Minibinder variants against an alphaproteobacterial ribosomal protein S18-alanine N-acetyltransferase

The target was ribosomal protein S18-alanine N-acetyltransferase from Alphaproteobacteria, possibly a single domain of the protein. The binder was an 87-residue helical minibinder.

Target sequence: MTNSAISEMPEQWEKGFEALAQIHAQAFSVQGDRPWAAHELRDIVESAGCQTYFEYADDLITGFILTRAVCDEAELITIAVTPDSQKRGTGGRLLDHVTRVLSDQGVKRLFLEVREDNVAAIKLYRSRGFEDVGRRAAYYQTQGGNRVDALCFALILGD

Starting binder sequence: SKEYSIKEVMDELVDLLAEGKVEEAKNYLEEVVEEASPKQKEFFKKFKERVVKFLDKYKERFEKGDEAIVVQFALFLMFLVSELKNQ

Predicted complex (target, then binder):
């Protein structure tokens, strides 16, 4: 039925980063991130320790995930899922893939920050075993001018 | 014969498909394969075969001006070139 695959970021091309930026803008960020410009995505993807994975089906990208690892810890930078693929498990499959890759590389903990009002992302993270490890007060500003906290989560990876 | 910049070929294809010009993109690919230098000819034959399949599969979306499929096409090209260079 759905033949999906996950692959690593290939050699980069400027219009490829423009396309990623458009996918990021069209998807609501799981971590409450604002849309990034193509050059910002390029800078992150090319930074040391960054790993980027894509899910696609029928030659179409359904989503991507960015992480950055330093020593035995990693940070989830963003997950972006195309609108057509939302609520079909793409975010979970990307997260499962990257946790296996990071664990195989010897990473012990995967961290992230998420807006406290991003209920869908929080549900995803808790379903994968992420637990609360902190909070940054008044980190994000809402549309009404109020501020919301960033929740900090961590996942313990293998031994 | 001609030595092509792979990135310039990809740029031209995206430009053509952003305007919905599916047949023009196929014609351009035929020209690239025909005129490519001997060292690039096998690469561009495989490249054209894969690109044409994508274009045929999503032809209606390109011709209707569906911007989402153009975004997907750019990403498809990036992955395809990487795949073919690793063969």
């Amino acid at each position: 039925m759905t033949n999906s695959a996950i692959s690593e970021m290939p050699e980069q091309w400027e219009k490829g980063f423009e396309a990623l930026a458009q996918i990021h803008a069209q998807a609501f960020s799981v971590q409450g991130d604002r849309p990034w410009a193509a050059h910002e995505l390029r800078d992150i993807v090319e930074s040391a320790g960054c790993q980027t994975y894509f899910e696609y089906a029928d030659d179409l990208i359904t989503g991507f995930i960015l992480t950055r690892a330093v020593c035995d810890e990693a940070e989830l930078i963003t997950i972006a899922v195309t609108p057509d693929s939302q609520k079909r498990g793409t975010g979970g499959r990307l997260l499962d893939h990257v946790t296996r890759v990071l664990s195989d590389q010897g990473v012990k903990r995967l961290f992230l920050e998420v807006r406290e009002d991003n209920v869908a992302a929080i549900k995803l993270y808790r379903s994968r075993g992420f637990e609360d490890v902190g909070r940054r007060a008044a980190y994000y500003q809402t549309q009404g001018g109020n501020r919301v906290d960033a929740l900090c989560f961590a996942l313990i990876l293998g031994d | 014969s001609k030595e092509y910049s792979i990135k310039e070929v990809m740029d031209e294809l995206v430009d053509l498909l952003a305007e919905g010009k599916v047949e023009e993109a196929k014609n351009y690919l035929e020209e690239v394969v025909e005129e490519a230098s001997p060292k690039q000819k096998e690469f561009f034959k495989k490249f054209k075969e894969r690109v044409v399949k994508f274009l045929d599969k999503y032809k209606e979306r390109f011709e209707k001006g569906d911007e989402a499929i153009v975004v997907q096409f750019a990403l498809f090209l990036m992955f395809l070139v990487s795949e073919l260079k690793n063969q």

The site on the target included a loop bearing Pro10 and Trp13, a helix running through Lys15, Ala19 and Ile23, and strand residues Tyr56, Leu60 and Ile61. Nearby loops presented the acidic Asp58, Asp59 and Asp84. The starting binder laid its fourth helix across this surface, flanked by its first and third.

None of these binders was made or assayed, and all structures and binding effects are computed. Each variant was built on, and compared with, the best design so far, called the incumbent.

1. Phe79Arg was predicted to improve binding. In the binder's fourth helix, Phe79 had rested against target Pro10, Phe54 and Ile61, whereas the arginine lay against target Tyr56. Binder Tyr58 also lost its hydrogen bond to the backbone of target Asp58. A long, flexible cation may suit a spot beside an aromatic ring and an acidic loop better than a rigid phenyl group does. The variant became the incumbent.

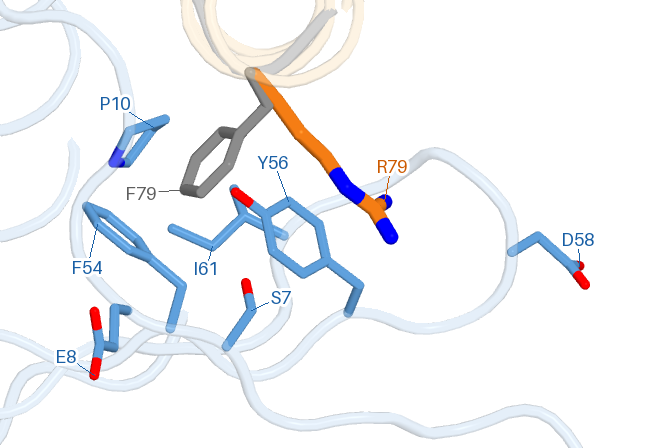
Phe79Arg, with the old side chain in gray, the new one in orange, and target residues including Pro10, Phe54, Tyr56 and Ile61 in blue. Only one of the repeated predictions is pictured each time, with dashes for its possible hydrogen bonds; the text counts only contacts that most of the models share.

2. With Asp15Ala + Tyr58Asn + Lys85Glu, predicted binding was weaker. Binder positions 15 and 85 lost their salt bridges to target Lys15 and Glu11, respectively, and the short Asn58 in the third helix hardly reached target Leu60, which the tyrosine had covered. Binder Arg79 gained a salt bridge to target Asp59. Any of the losses could have outweighed that gain, and the variant was dropped.

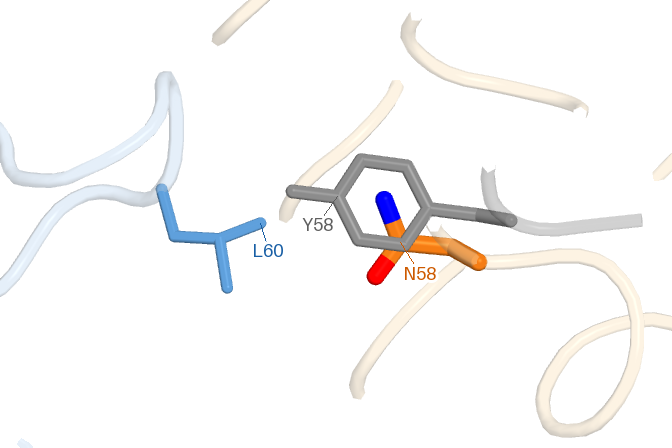
Tyr58Asn beside target Leu60.

3. Ala25Leu + Ala68Asn + Ala74Pro was more likely to bind, by the model. In the fourth helix, Asn68 made a new hydrogen bond to target Asp84, and Pro74 kept the alanine's contact with target Trp13 while also reaching Ala19. Leu25, in the second helix, remained off the interface. Elsewhere, binder Arg61 paired with target Asp84 and binder Ile69 met target Leu60. Proline often strains a helix, but its compact ring can fit well against a tryptophan. This variant could not apportion the credit, and all three replacements were carried forward.

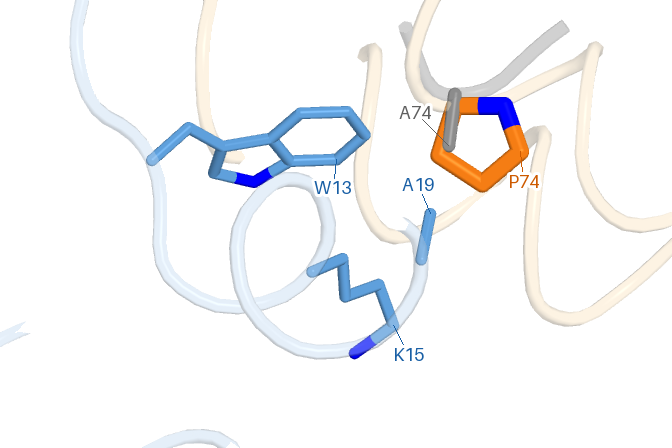
Ala74Pro with target Trp13, Lys15 and Ala19.

4. Ile69Leu + Pro74Lys + Leu77Lys was predicted to impair binding severely. Binder Pro74 and Leu77 had both lain against target Trp13, and neither lysine did so. Lys74 only grazed target Ala19 and Gln22, while Leu69 drew back from target Leu60. Exchanging the nonpolar cover of the tryptophan for charged chains was a plausible cause, though not an isolated one. The incumbent stood.

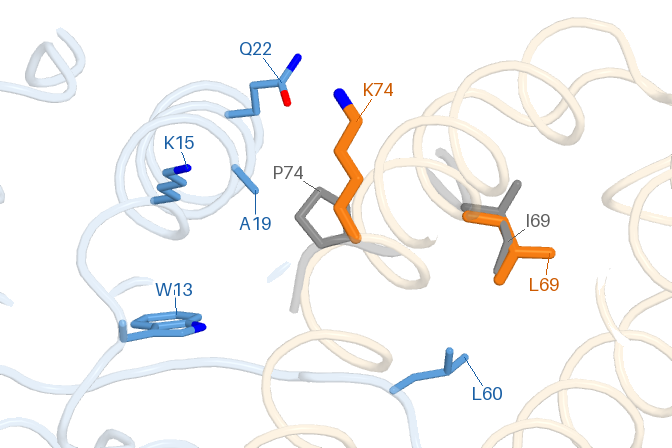
Pro74Lys and Ile69Leu with target Trp13, Lys15, Ala19, Gln22 and Leu60.

5. Lys85Arg left predicted binding about the same. Near the end of the binder's fourth helix, arginine formed the same salt bridge to target Glu11 that lysine had. Either positive side chain appeared adequate, and Lys85 was retained.

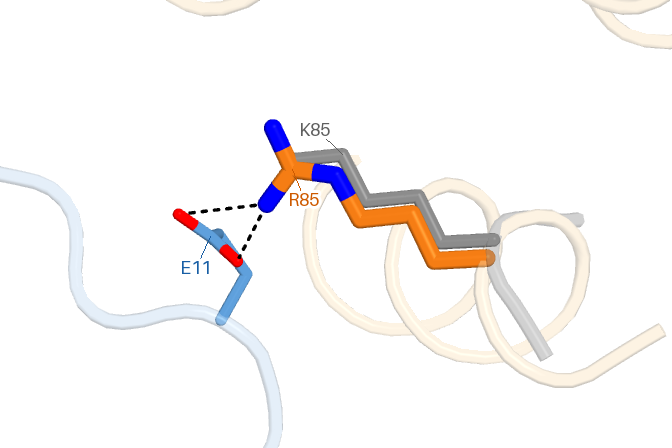
Lys85Arg beside target Glu11.

6. Ile69Met was computed to be roughly neutral. The methionine only brushed target Leu60, against which the isoleucine had rested. Binder Met78 gained contacts with target Met9 and Gly16, while binder Asp15 lost its salt bridge to target Lys15. Either these shifts balanced or the Leu60 contact from this position mattered little. The replacement was not kept.

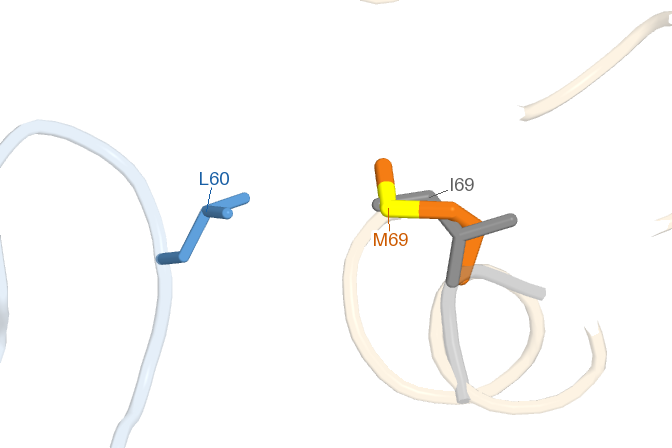
Ile69Met beside target Leu60.

7. Phe54His + Glu67Gly + Ile69Leu was predicted to weaken binding. In the binder's third helix, His54 hydrogen-bonded to target Asp59 but gave up the phenylalanine's contact with Leu60. Gly67 lost a marginal contact with target Gln22 and Gln26, and Leu69 still met Leu60. The salt bridge from binder Lys57 to target Asp59 also disappeared. Reduced nonpolar cover or a helix loosened by glycine might have been responsible, and the incumbent was unchanged.

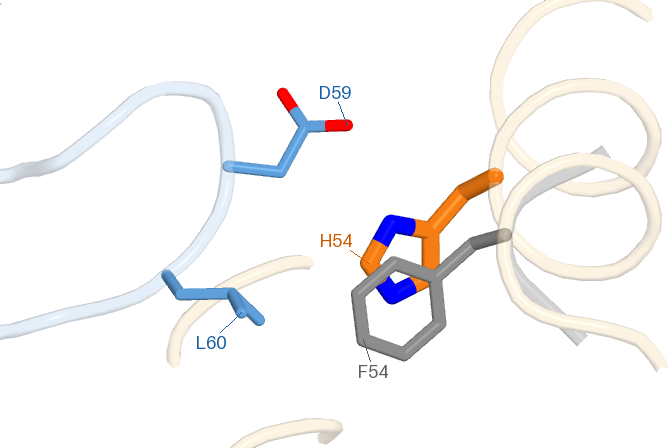
Phe54His with target Asp59 and Leu60.

8. Gln72Asn was less likely to bind, by the model. Binder Gln72, in the fourth helix, had lain along target Leu60 and Ile61 and hydrogen-bonded to the Ile61 backbone. Asparagine, one methylene shorter, preserved the hydrogen bond and the Leu60 contact but no longer nestled against Ile61. Binder Arg61 also parted from target Asp84, and binder Val71 from target Ala19. The glutamine's length therefore seemed to matter along with its amide, and it was retained.

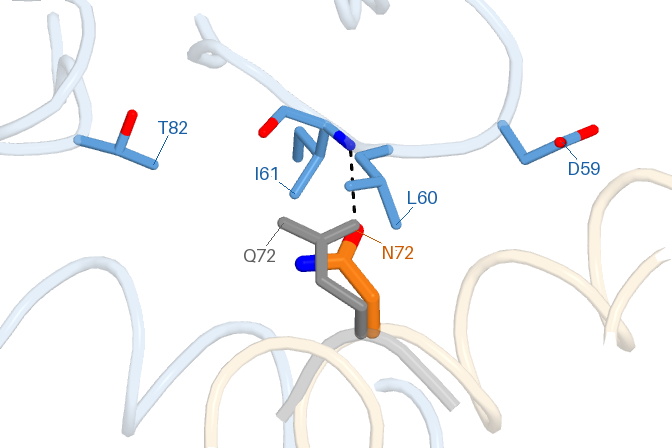
Gln72Asn with target Asp59, Leu60, Ile61 and Thr82.

9. Reverting one earlier replacement with Asn68Ala made no appreciable difference to predicted binding. The hydrogen bond to target Asp84 vanished, leaving only a glancing contact. That bond was evidently dispensable, suggesting that the gain in variant 3 owed more to Pro74, Leu25 or both. Asn68 stayed in the incumbent.

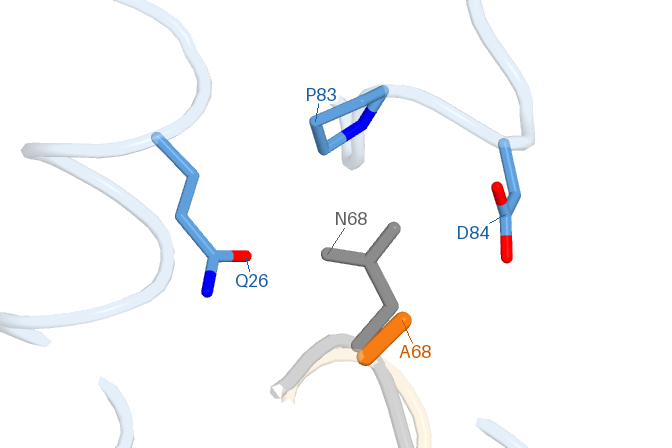
Asn68Ala with target Gln26, Pro83 and Asp84.

10. Phe76Asp + Met78His + Arg79Met was computed to be strongly unfavorable. Asp76 left target Asp59 for Leu60 and a hydrogen bond to the Ile61 backbone. His78 stayed by target Pro10 and Trp13 and bonded to the Glu11 backbone. Met79 abandoned target Tyr56 and the Asp58 backbone for the patch that Phe79 had occupied. Binder Val71 and Leu77 lost nonpolar contacts as well. Adding a carboxylate and removing a cation near the target's acidic loop may have cost more than the new hydrogen bonds returned. The variant was discarded.

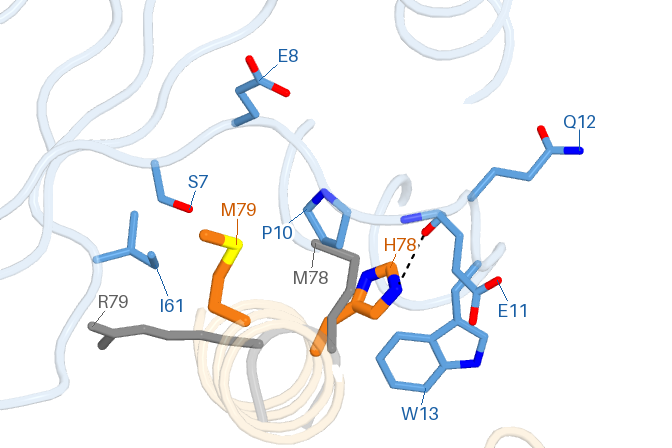
Met78His and Arg79Met with target residues including Pro10, Glu11, Trp13 and Ile61.

11. Predicted binding was much weaker with Asp11Gln + Gln72Met + Met78Glu. Binder Gln11, in the first helix, still touched target Trp13 and Lys15 but lacked the aspartate's hydrogen bond and salt bridge to them. Met72 kept the contacts with target Leu60 and Ile61 without the backbone hydrogen bond. Glu78 bonded to the target Trp13 backbone, lost Pro10 and Glu11, and brought a charge into a largely nonpolar spot. Each change could have contributed, and none was kept.

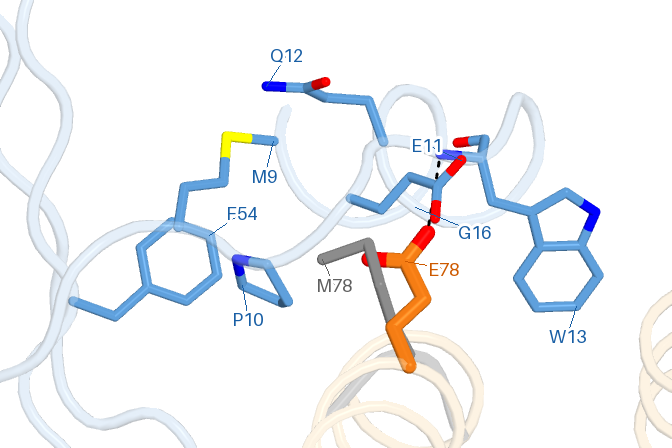
Met78Glu with target residues including Pro10, Glu11, Trp13 and Gly16.

12. Asp11Trp + Asp15Trp + Lys57Tyr was predicted to impair binding. The two binder aspartates had paired with target Lys15, and binder Lys57 with target Asp58 and Asp59. Afterward Trp11 merely leaned on Lys15, without the aspartate's hydrogen bond to target Trp13, while Trp15 and Tyr57 made no lasting contact. Aromatic bulk appeared a poor substitute for complementary charge on these flanks, so the incumbent remained.

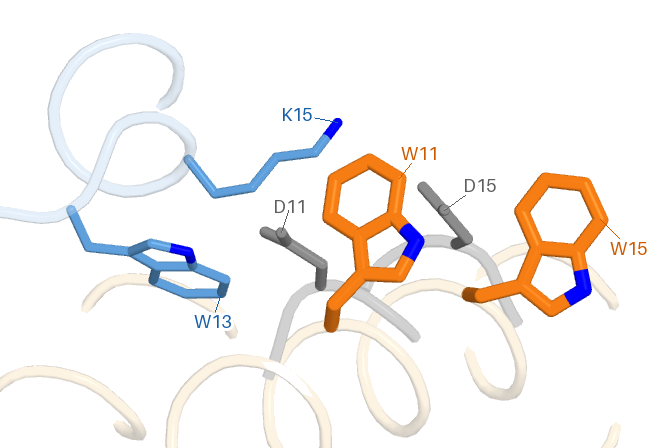
Asp11Trp and Asp15Trp with target Trp13 and Lys15.

13. Met10Leu + Val71Lys + Gln72Leu was computed to be unfavorable. Leu10 kept the methionine's contact with target Trp13. Val71 had sat against Ala19, Gln22 and Ile23 on the target helix, but lysine reached only Gln22. Leu72 added target Ile23 to its Leu60 and Ile61 contacts, yet could not hydrogen-bond to the strand. Positions 71 and 72 were the likelier sources of the loss, and the variant was set aside.

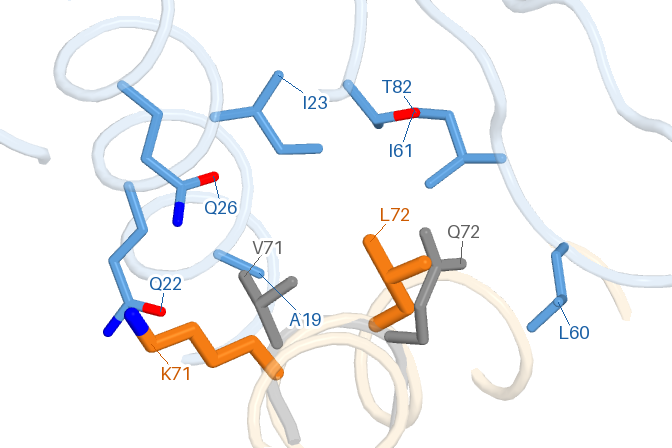
Gln72Leu and Val71Lys with target residues including Ala19, Gln22, Ile23, Leu60 and Ile61.

14. With Asn68Gly, predicted binding was essentially unchanged. Glycine lost the hydrogen bond to target Asp84 and made no persistent contact of its own. Together with the alanine result, this suggested that binder position 68 needed no particular side chain. The incumbent was kept.

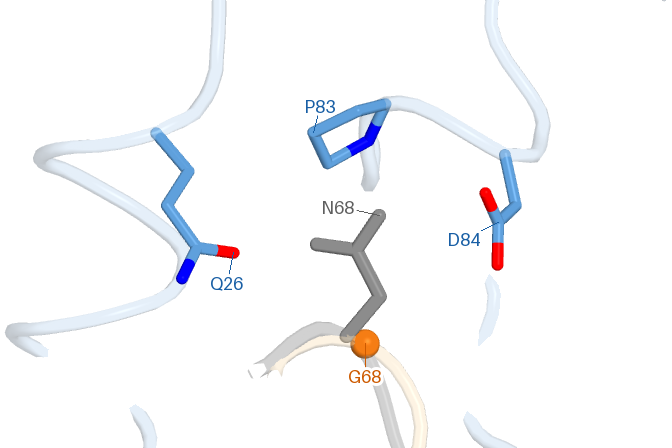
Asn68Gly with target Gln26, Pro83 and Asp84.

15. Leu75Gly + Leu77Phe + Lys85Glu was less likely to bind, by the model. Binder Leu75 had filled the space among target Ala19, Leu20 and Ile61, where glycine made only faint contacts. Phe77 stayed against target Trp13 as the leucine had, and Glu85 again lost the salt bridge to target Glu11. The emptied hydrophobic space and the reversed charge were both plausible causes. Nothing was carried forward.

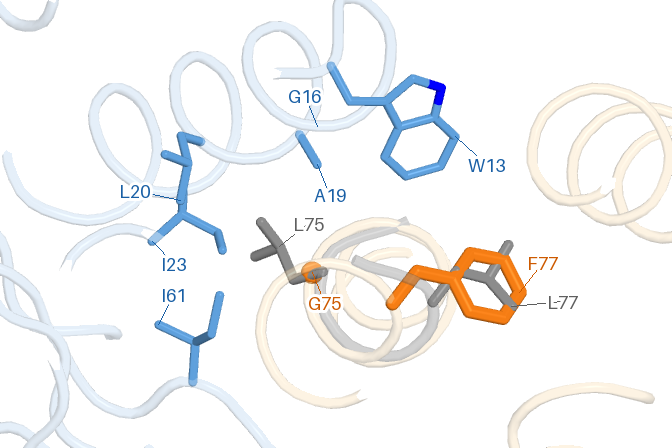
Leu75Gly and Leu77Phe with target residues including Trp13, Ala19, Leu20 and Ile61.

16. Val71Ile was predicted to have little effect on binding. Isoleucine met the same target residues as valine, namely Ala19, Gln22 and Ile23. This face of the target helix apparently accepted either branched nonpolar side chain, with no reward for the extra carbon. Val71 was retained.

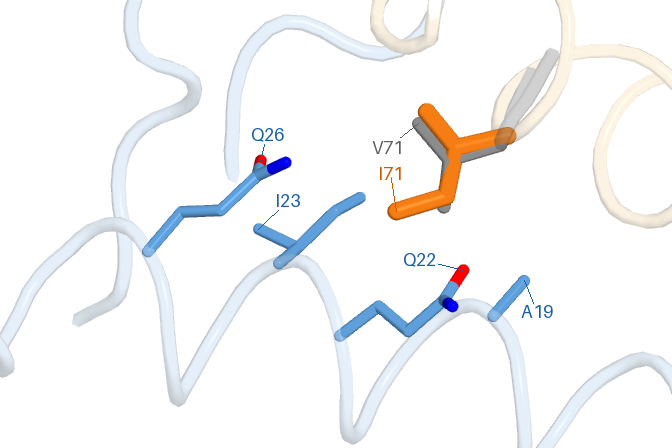
Val71Ile with target Ala19, Gln22, Ile23 and Gln26.

17. Met78Gly was predicted to strengthen binding. The methionine had contacted target Pro10, Glu11 and Trp13, whereas glycine scarcely reached Trp13, and binder Lys7 lost its links to target Glu11 and Gln12. In exchange, binder Pro74 gained a backbone hydrogen bond to target Trp13 and a contact with Lys15, and binder Asn68 met target Pro83. Removing the side chain may have let the fourth helix settle better against the target, consistent with the poor predictions for variants carrying histidine or glutamate here. This variant became the incumbent.

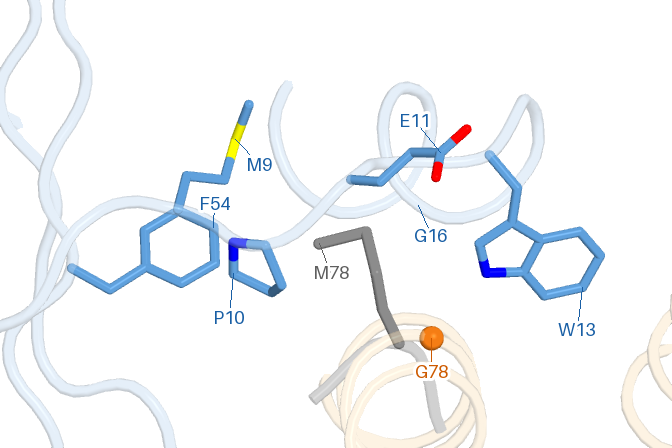
Met78Gly with target residues including Pro10, Glu11, Trp13 and Gly16.

18. Leu75Thr was predicted to weaken binding greatly. Threonine still touched target Leu20 and Ile61 but lost the leucine's contacts with Gly16 and Ala19. Binder Val14 also left target Trp13, and binder Tyr58 left target Asp59. A shorter, polar side chain probably filled this hydrophobic space poorly, although the contacts did not explain why the drop exceeded that of the variant carrying glycine here, built on an earlier incumbent. Leu75 was kept.

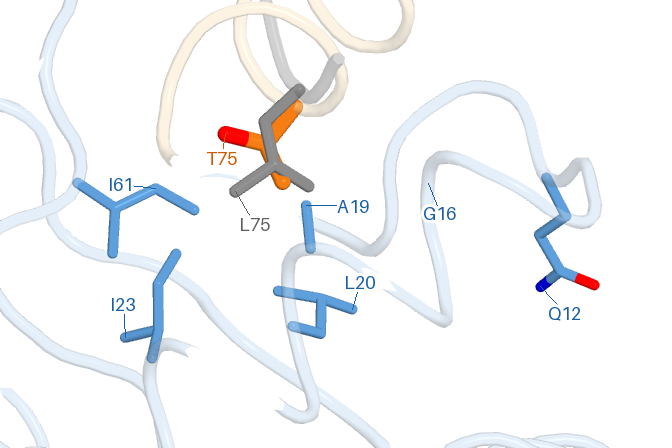
Leu75Thr with target residues including Gly16, Ala19, Leu20 and Ile61.

The best design overall was variant 17, which differed from the start by Ala25Leu + Ala68Asn + Ala74Pro + Met78Gly + Phe79Arg. Its predicted binding was far stronger than that of the starting binder, and its interface was modelled with confidence.

Final binder sequence: SKEYSIKEVMDELVDLLAEGKVEELKNYLEEVVEEASPKQKEFFKKFKERVVKFLDKYKERFEKGDENIVVQFPLFLGRLVSELKNQ

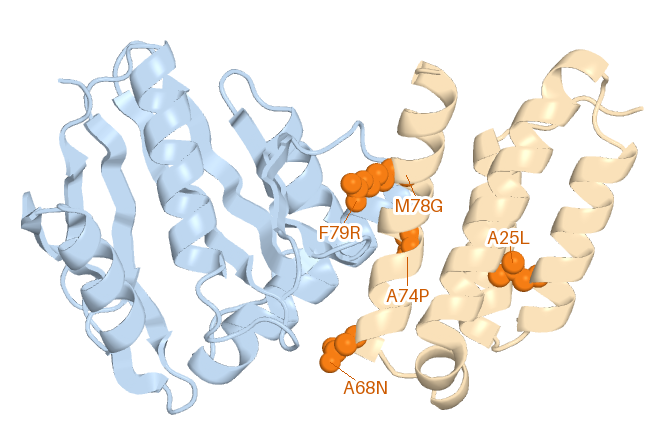
The whole final complex, with the target in pale blue, the binder in pale orange, and side chains that differ from the start as orange spheres.

For this target, the predictions favored an interface carried by the binder's fourth helix. They favored leucine at 75, reaching between the target's helix and Ile61, and glutamine at 72, long enough to lie against Ile61 while bonding to its backbone. Glycine was preferred to methionine at 78, and arginine to phenylalanine at 79, beside target Tyr56. Valine and isoleucine served equally at 71. Binder Met10, Val14, Pro74 and Leu77 formed a nonpolar cover for target Trp13, although none was tested alone.

On the flanks, the predictions favored complementary charge, with binder Asp11 and Asp15 facing target Lys15 and binder Lys57 facing target Asp58 and Asp59. They also favored aromatic binder residues at 54 and 58 over target Leu60. These preferences rested on combined replacements and were less certain. Position 68 was tolerant, 69 accepted methionine, and 85 took lysine or arginine.

The clearest things to avoid, by the model, were a small polar residue at 75 and a shortened side chain at 72. Variants that put charges on the nonpolar contacts at 71, 74, 77 or 78, or a carboxylate at 76 near the target's acidic loop, were also predicted to bind more weakly, though always in company with other changes.